User: The target is a putative bacterial gamma-glutamylcyclotransferase.

Target sequence: MTDRLFVYGSLAPGRPNAHVLAEVPGTWEAATVRGALRQQGWGAAIGYPGIVVDEGGDEVAGFVFSSDELGAHWAHLDQFEGEGYVRMLVPAKLETGAIVQAYIYALSGNDLSQNPSGGG

Starting binder sequence: NSIDKRILRILKIIFKILQALLRILERRHQREGGDDKIIKALIIIVNSIRSITFRLMLEAEKRIKKQQ

This is the structural model for those sequences.
């Protein structure tokens, strides 16, 4: 069964955490997902802000990784991304214009509401 | 074997500590508006160690499965 992961941050080829997916055979295609980037999540300080998915939002550029072996790796990916993110299905638009369903790690709602007045 | 399982257990504990530390640093960085160069450097260092630890965990898990 082919699963898809939309990667918009540090997991993409040539980026700091590409090793997390390096052993998973698959193909990469440029794509977009609709939403908004926020300066939240552990990746934000290293230049990879997290997404809030919004079908009415702007296009966020990234890549769809397609693999028959992703099913064996979801637990590892969930562990690596941590509690600040949730894995959910979203429509992704490929460069061809085709719409595919892909998983994405999007910011958790709990972190979005924290520290509105806090720290400077 | 039992050595690889012990190594994996230790690596998982280290990973959880690093993940908790990274979350603390991230929240402080956000509260300070992203201007603290020392906190940013610490996030980069902790995340690098976390990434290496995770790679070692994946390698240990592969050795354990290969022995089954």
């Amino acid at each position: 069964m082919t699963d898809r992961l939309f990667v918009y941050g540090s997991l993409a080829p040539g980026r700091p955490n590409a090793h997390v997916l390096a052993e998973v055979p698959g193909t990469w295609e440029a794509a977009t997902v609709r939403g908004a980037l926020r300066q939240q999540g552990w990746g934000a300080a290293i230049g990879y802000p997290g997404i809030v998915v919004d079908e009415g939002g702007d296009e966020v550029a990234g890549f769809v990784f397609s693999s028959d072996e992703l099913g064996a790796h979801w637990a590892h990916l969930d562990q690596f991304e941590g509690e600040g993110y949730v894995r959910m299905l979203v429509p992704a638009k490929l460069e061809t214009g085709a719409i595919v369903q892909a998983y994405i790690y999007a910011l958790s709602g709990n972190d979005l509401s924290q520290n509105p007045s806090g720290g400077g | 074997n039992s050595i690889d399982k012990r190594i994996l257990r230790i690596l998982k504990i280290i990973f959880k500590i690093l993940q908790a530390l990274l979350r603390i640093l991230e929240r402080r960085h956000q509260r300070e508006g992203g201007d603290d160069k020392i906190i940013k450097a610490l996030i980069i260092i902790v995340n690098s160690i976390r990434s290496i630890t995770f790679r070692l965990m994946l390698e240990a898990e592969k050795r354990i499965k290969k022995q089954q």

Reply: All structures and binding effects discussed here are computed by a model, not measured.

User: What does S2→R/E26→A/R31→A/R55→V do to the starting binder?

Reply: It is predicted to diminish binding, so the start remains the running best. Binder E26 packs against target G41 and W42 and hydrogen-bonds to their backbone; alanine loses all of this. V55 keeps the arginine's contact with target H19, while positions 2 and 31 make no lasting contact. With four substitutions together, none can be singled out.

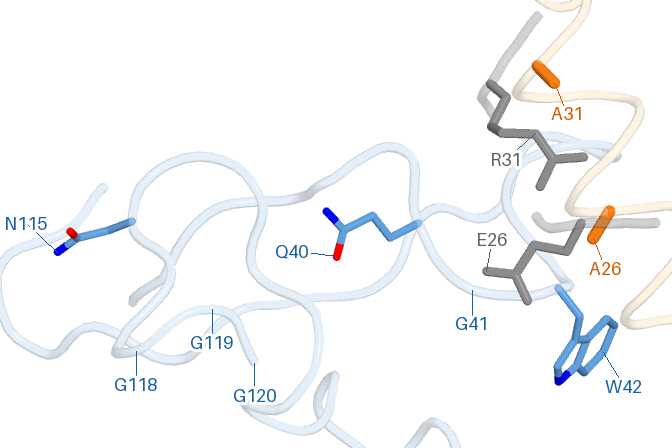
E26→A and R31→A with target Q40, G41 and W42; old side chains are gray, new ones orange and target residues blue. Dashes in these pictures mark polar contacts in a single prediction; the discussion ignores those that don't recur across predictions.

User: What about Q30→L/I43→A?

Reply: This pair is predicted to be helpful and becomes the running best. Position 30, on the binder's first helix, moves from target Q40 to Q39, and the smaller A43 still touches target A45. Binder I44 and N47 now reach target I46, and N47 hydrogen-bonds to target N17, suggesting that the second helix sits more snugly.

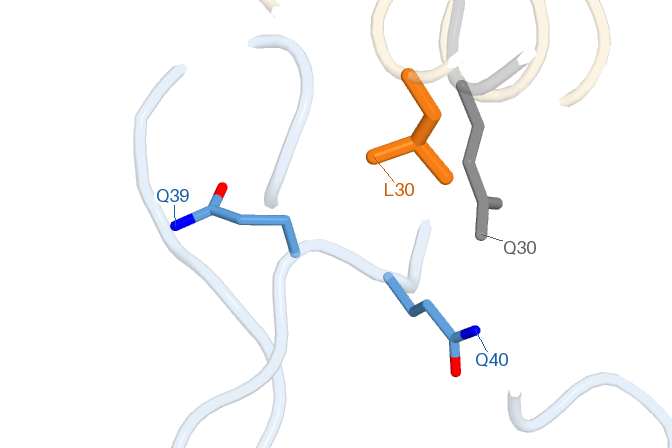
Q30→L with target Q39 and Q40.

User: And F15→M/L22→F/R50→Y/M57→E?

Reply: Predicted binding falls sharply, and no reliable bound arrangement emerges. In the running best, binder F15 rests on target F80, L22 on target W42, and R50 on both. Reshaping all three may spoil the fit around these rings.

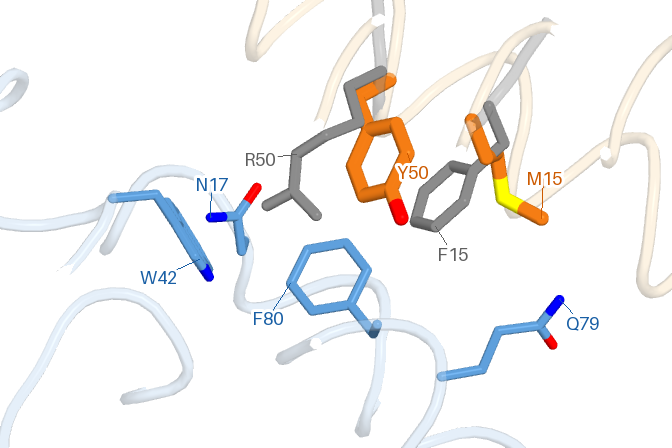
R50→Y and F15→M, overlaid on the earlier pose, with target W42, Q79 and F80.

User: How does E26→Y/N47→Q/L58→P/E61→M fare?

Reply: It is predicted to be very harmful, leaving the binder's placement uncertain. The substitutions replace hydrogen-bonding partners of target G41, N17 and H76. Proline may also distort the second helix where binder L58 meets target H76.

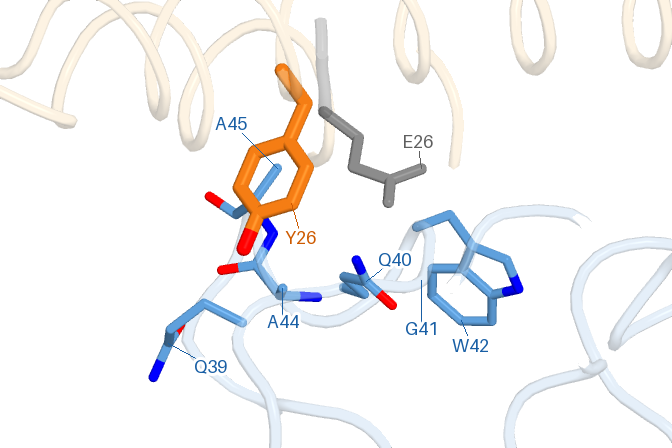
E26→Y, overlaid on the earlier pose, with target G41 and W42.

User: What happens with R50→M/E59→K?

Reply: The pair is predicted to diminish binding. Methionine still lies against target W42 and F80 but cannot supply arginine's hydrogen bond to the F80 backbone, a plausible cause. Position 59 has no persistent contact either way, and binder R23 loses its salt bridge to target D111.

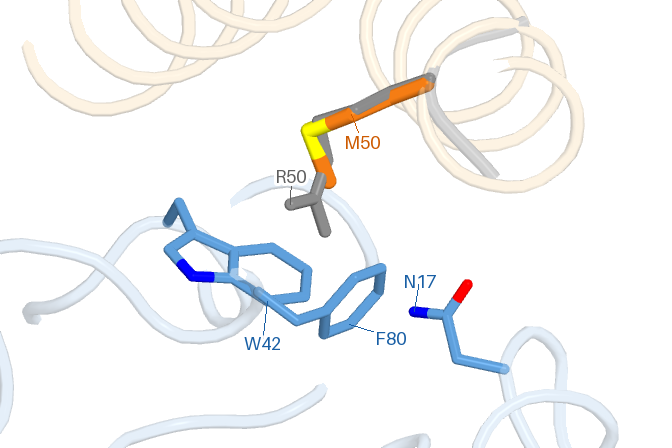
R50→M with target N17, W42 and F80.

User: And K12→T/Q19→N/E26→R/K62→R?

Reply: A large loss of binding is predicted, with no dependable pose. Binder K12 and Q19 only graze the target, whereas E26 hydrogen-bonds to the backbone of target G41 and K62 pairs with target E23. The charge reversal at 26 is one untested explanation.

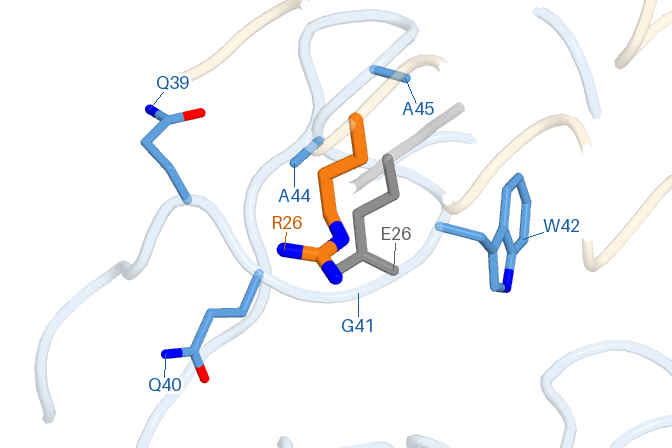
E26→R with target Q40, G41 and W42.

User: What does R50→Q do alone?

Reply: It is predicted to be severely harmful, and the model cannot place the binder with confidence. Glutamine is shorter and uncharged, so it probably cannot both cover target W42 and F80 and bond to the F80 backbone as arginine does.

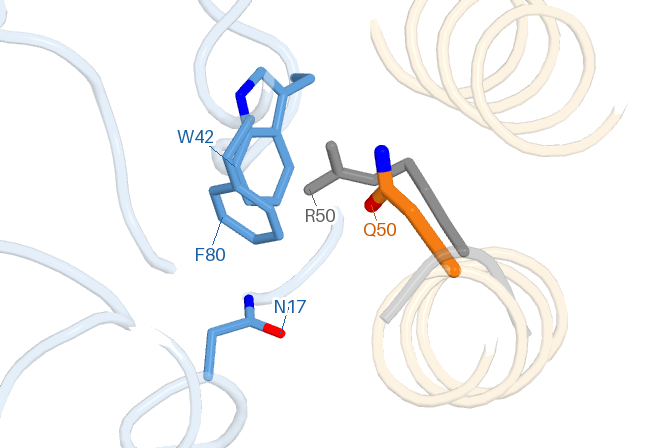
R50→Q with target N17, W42 and F80.

User: And R55→V alone?

Reply: This is predicted to boost binding and joins the running best. Binder R55 has no stable contact by this stage, and valine merely brushes target H19. However, binder S51 gains packing on target F80, and F54 on target V20. Removing a long, charged neighbour may let them settle.

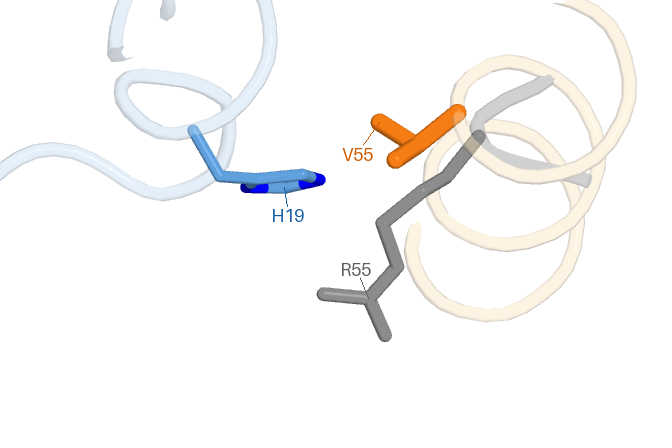
R55→V with target H19.

User: What about Q19→H/E26→A/H29→Y/L56→Q?

Reply: The set is predicted to be helpful, and all four carry forward. Binder H19 packs on target W42, which the glutamine did not reach. A26 also touches W42, and Y29 lies on target A45, although both positions give up hydrogen bonds to the target backbone. Position 56 stays out of contact, and binder R23 gains a salt bridge to target E83. Better coverage of W42 may contribute, and losing E26 is evidently tolerable in this setting.

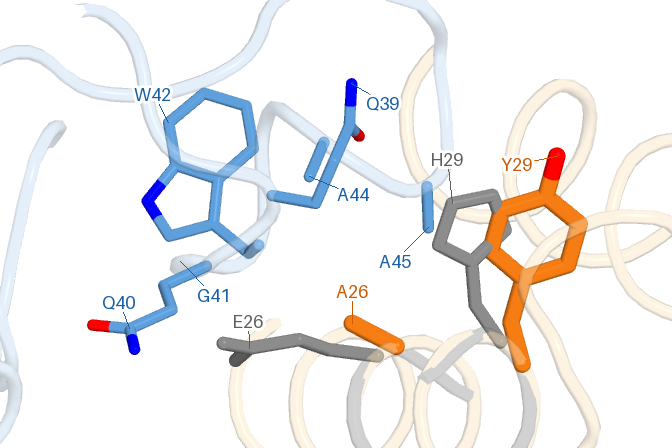
E26→A and H29→Y with target G41, W42, A44 and A45.

User: How does L22→F/R23→K/R50→Y/E61→K do?

Reply: It is predicted to diminish binding greatly, with no convincing complex. Binder L22 and R50 both lean on target W42, where two new rings may not fit. The design also replaces the partners of target E83 and H76, so the cause remains open.

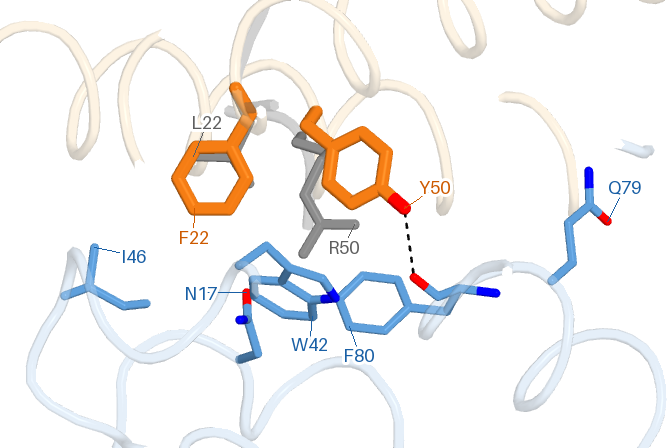
R50→Y and L22→F with target W42 and F80.

User: And K12→T/R23→N/I38→T/I52→T?

Reply: These are predicted to boost binding and make the new running best. Binder N23 gives up the salt bridge to target E83 and only skims target W42. T12 and T52 lightly touch target Q79 and H19, respectively, and T38 makes no contact. The contacts do not explain the gain.

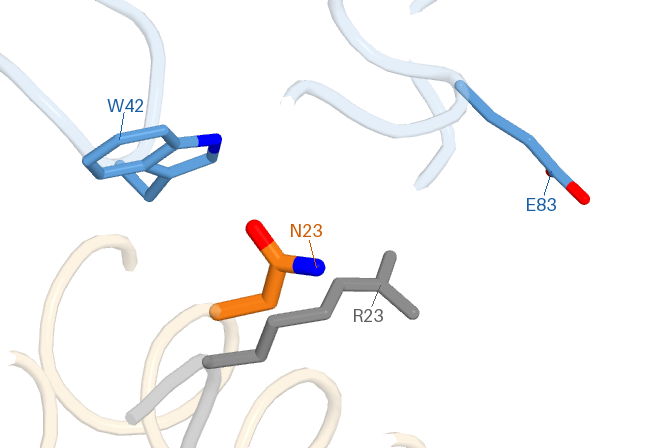
R23→N with target W42 and E83.

User: What comes of R50→A/F54→L?

Reply: The prediction is that it is harmful. Alanine loses all of binder R50's contacts. Binder F54 spans target V20, H76, Q79 and F80, while leucine reaches only F80, so both substitutions probably leave surface uncovered. Why the loss is milder than with R50→Q is unclear.

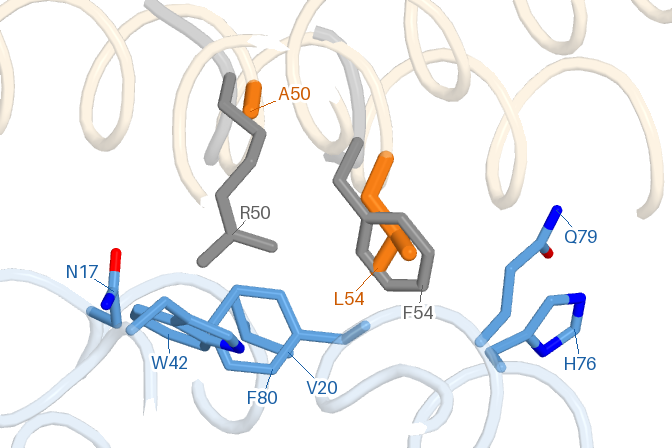
F54→L and R50→A with target V20, W42, H76 and F80.

User: What about S51→N?

Reply: This small change is predicted to be very harmful. The binder's serine hydrogen-bonds to target N17 and H19. Asparagine still touches target F80 but bonds to the backbone of target G14 instead, and binder L30 and A43 each lose a contact. The site seems too tight for a longer polar group.

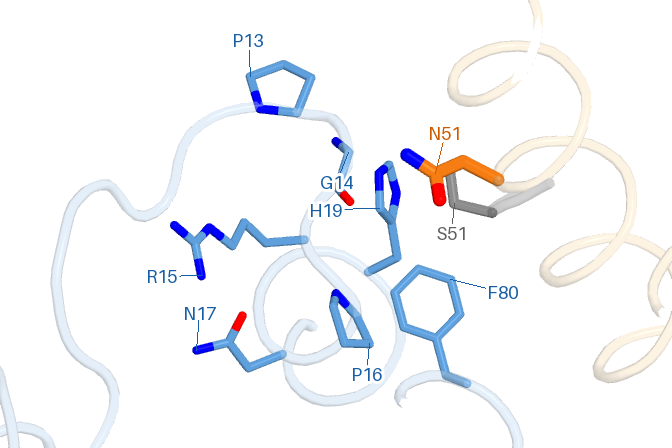
S51→N with target G14, N17, H19 and F80.

User: And F15→N/R27→I/Y29→W/N47→F?

Reply: Together they are predicted to diminish binding substantially. Binder W29 and F47 touch more of the target, but F47 forfeits the hydrogen bond to target N17. Binder N15 loses the phenylalanine's packing on target Q79 and F80, and I27 is out of contact. The added bulk apparently cannot compensate.

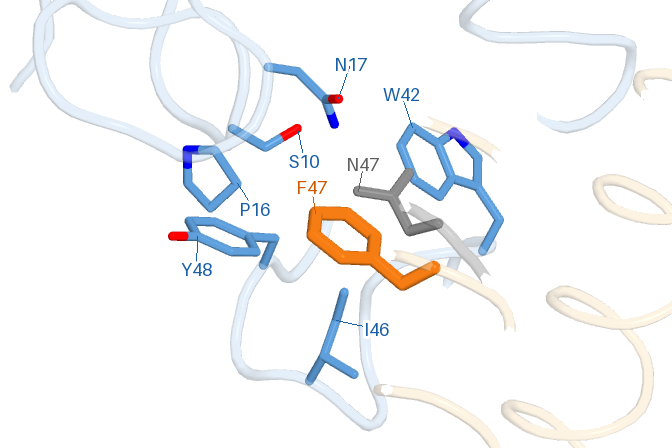
N47→F with target S10, P16, N17, W42 and I46.

User: What does H19→R/R27→F/L30→Y/F54→S do?

Reply: It is predicted to be strongly harmful, and the docking becomes unreliable. Serine cannot fill the space of binder F54's ring. The design also disturbs binder H19 on target W42 and L30 on target Q39, Q40 and A44, so blame may be shared.

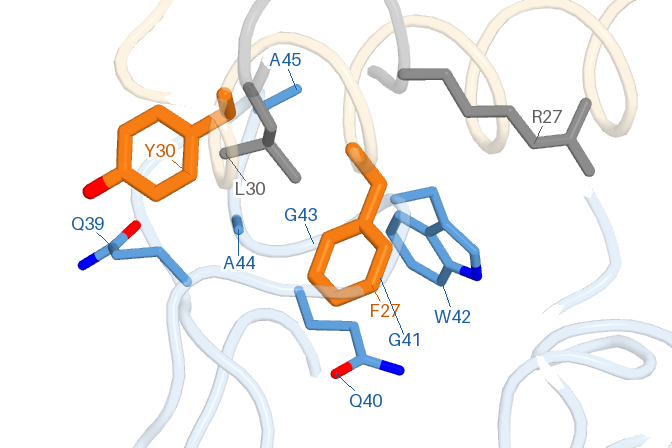
L30→Y and R27→F, overlaid on the earlier pose, with target Q39, Q40 and A44.

User: And N23→Y/M57→V?

Reply: Predicted binding drops steeply, without a trustworthy pose. Binder N23 and M57 only graze target W42 and Q79, respectively, so lost contacts explain little. Tyrosine might crowd W42, or valine might weaken the second helix.

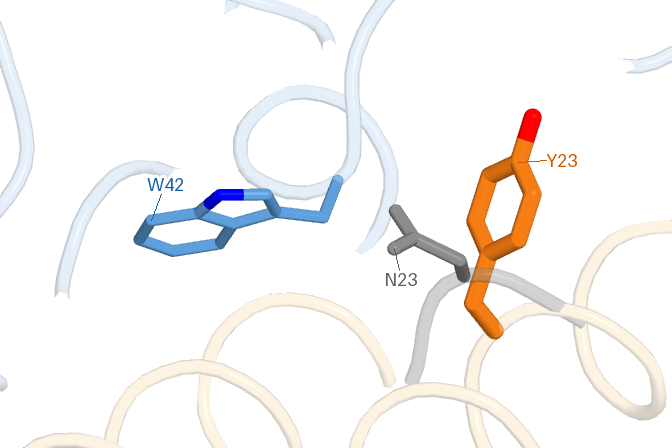
N23→Y, overlaid on the earlier pose, with target W42.

User: How about N47→Q/R50→L?

Reply: This is predicted to be very harmful. Binder Q47 preserves the hydrogen bond to target N17 and the packing on target I46, but L50 holds neither target W42 nor F80. That points to the lost arginine, consistent with R50→Q.

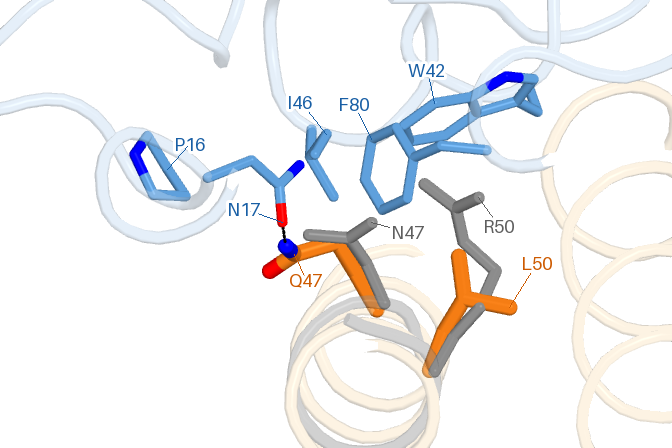
N47→Q and R50→L with target N17, W42, I46 and F80.

User: Which design is best overall, and what does this target want?

Reply: The best carries K12→T/Q19→H/R23→N/E26→A/H29→Y/Q30→L/I38→T/I43→A/I52→T/R55→V/L56→Q. It is predicted to bind far better than the start, with a confidently modelled interface.

Its sequence is: NSIDKRILRILTIIFKILHALLNILARRYLREGGDDKTIKALAIIVNSIRSTTFVQMLEAEKRIKKQQ

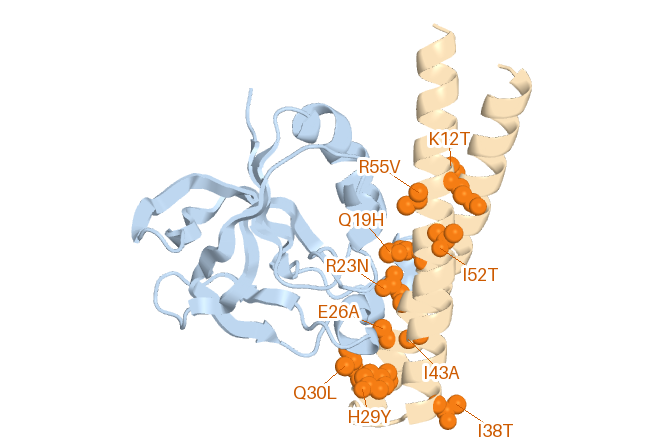
The final complex, with the target pale blue, the binder pale orange and side chains that differ from the start as orange spheres.

The predictions favor a binder that covers target W42 and F80. Binder R50 bridges both rings and hydrogen-bonds to the F80 backbone, while S51 supplies a small polar partner for target N17 and H19. These two have the clearest support, from single substitutions, as does the preference for valine over arginine at 55.

Evidence from combined substitutions and modelled contacts favors phenylalanine at binder 15 and 54 around target F80, with binder H19, L22 and A26 against target W42. Binder Y29, L30, A43 and I44 provide largely nonpolar packing along target Q39 to I46. Binder N47 offers an amide to target N17, L58 and E61 meet target H76, and K62 pairs with target E23.

The predictions argue against replacing binder R50 or enlarging S51 and, less directly, against shrinking F15 or F54, adding bulky rings at 22, 23 or 26, or putting proline in the second helix.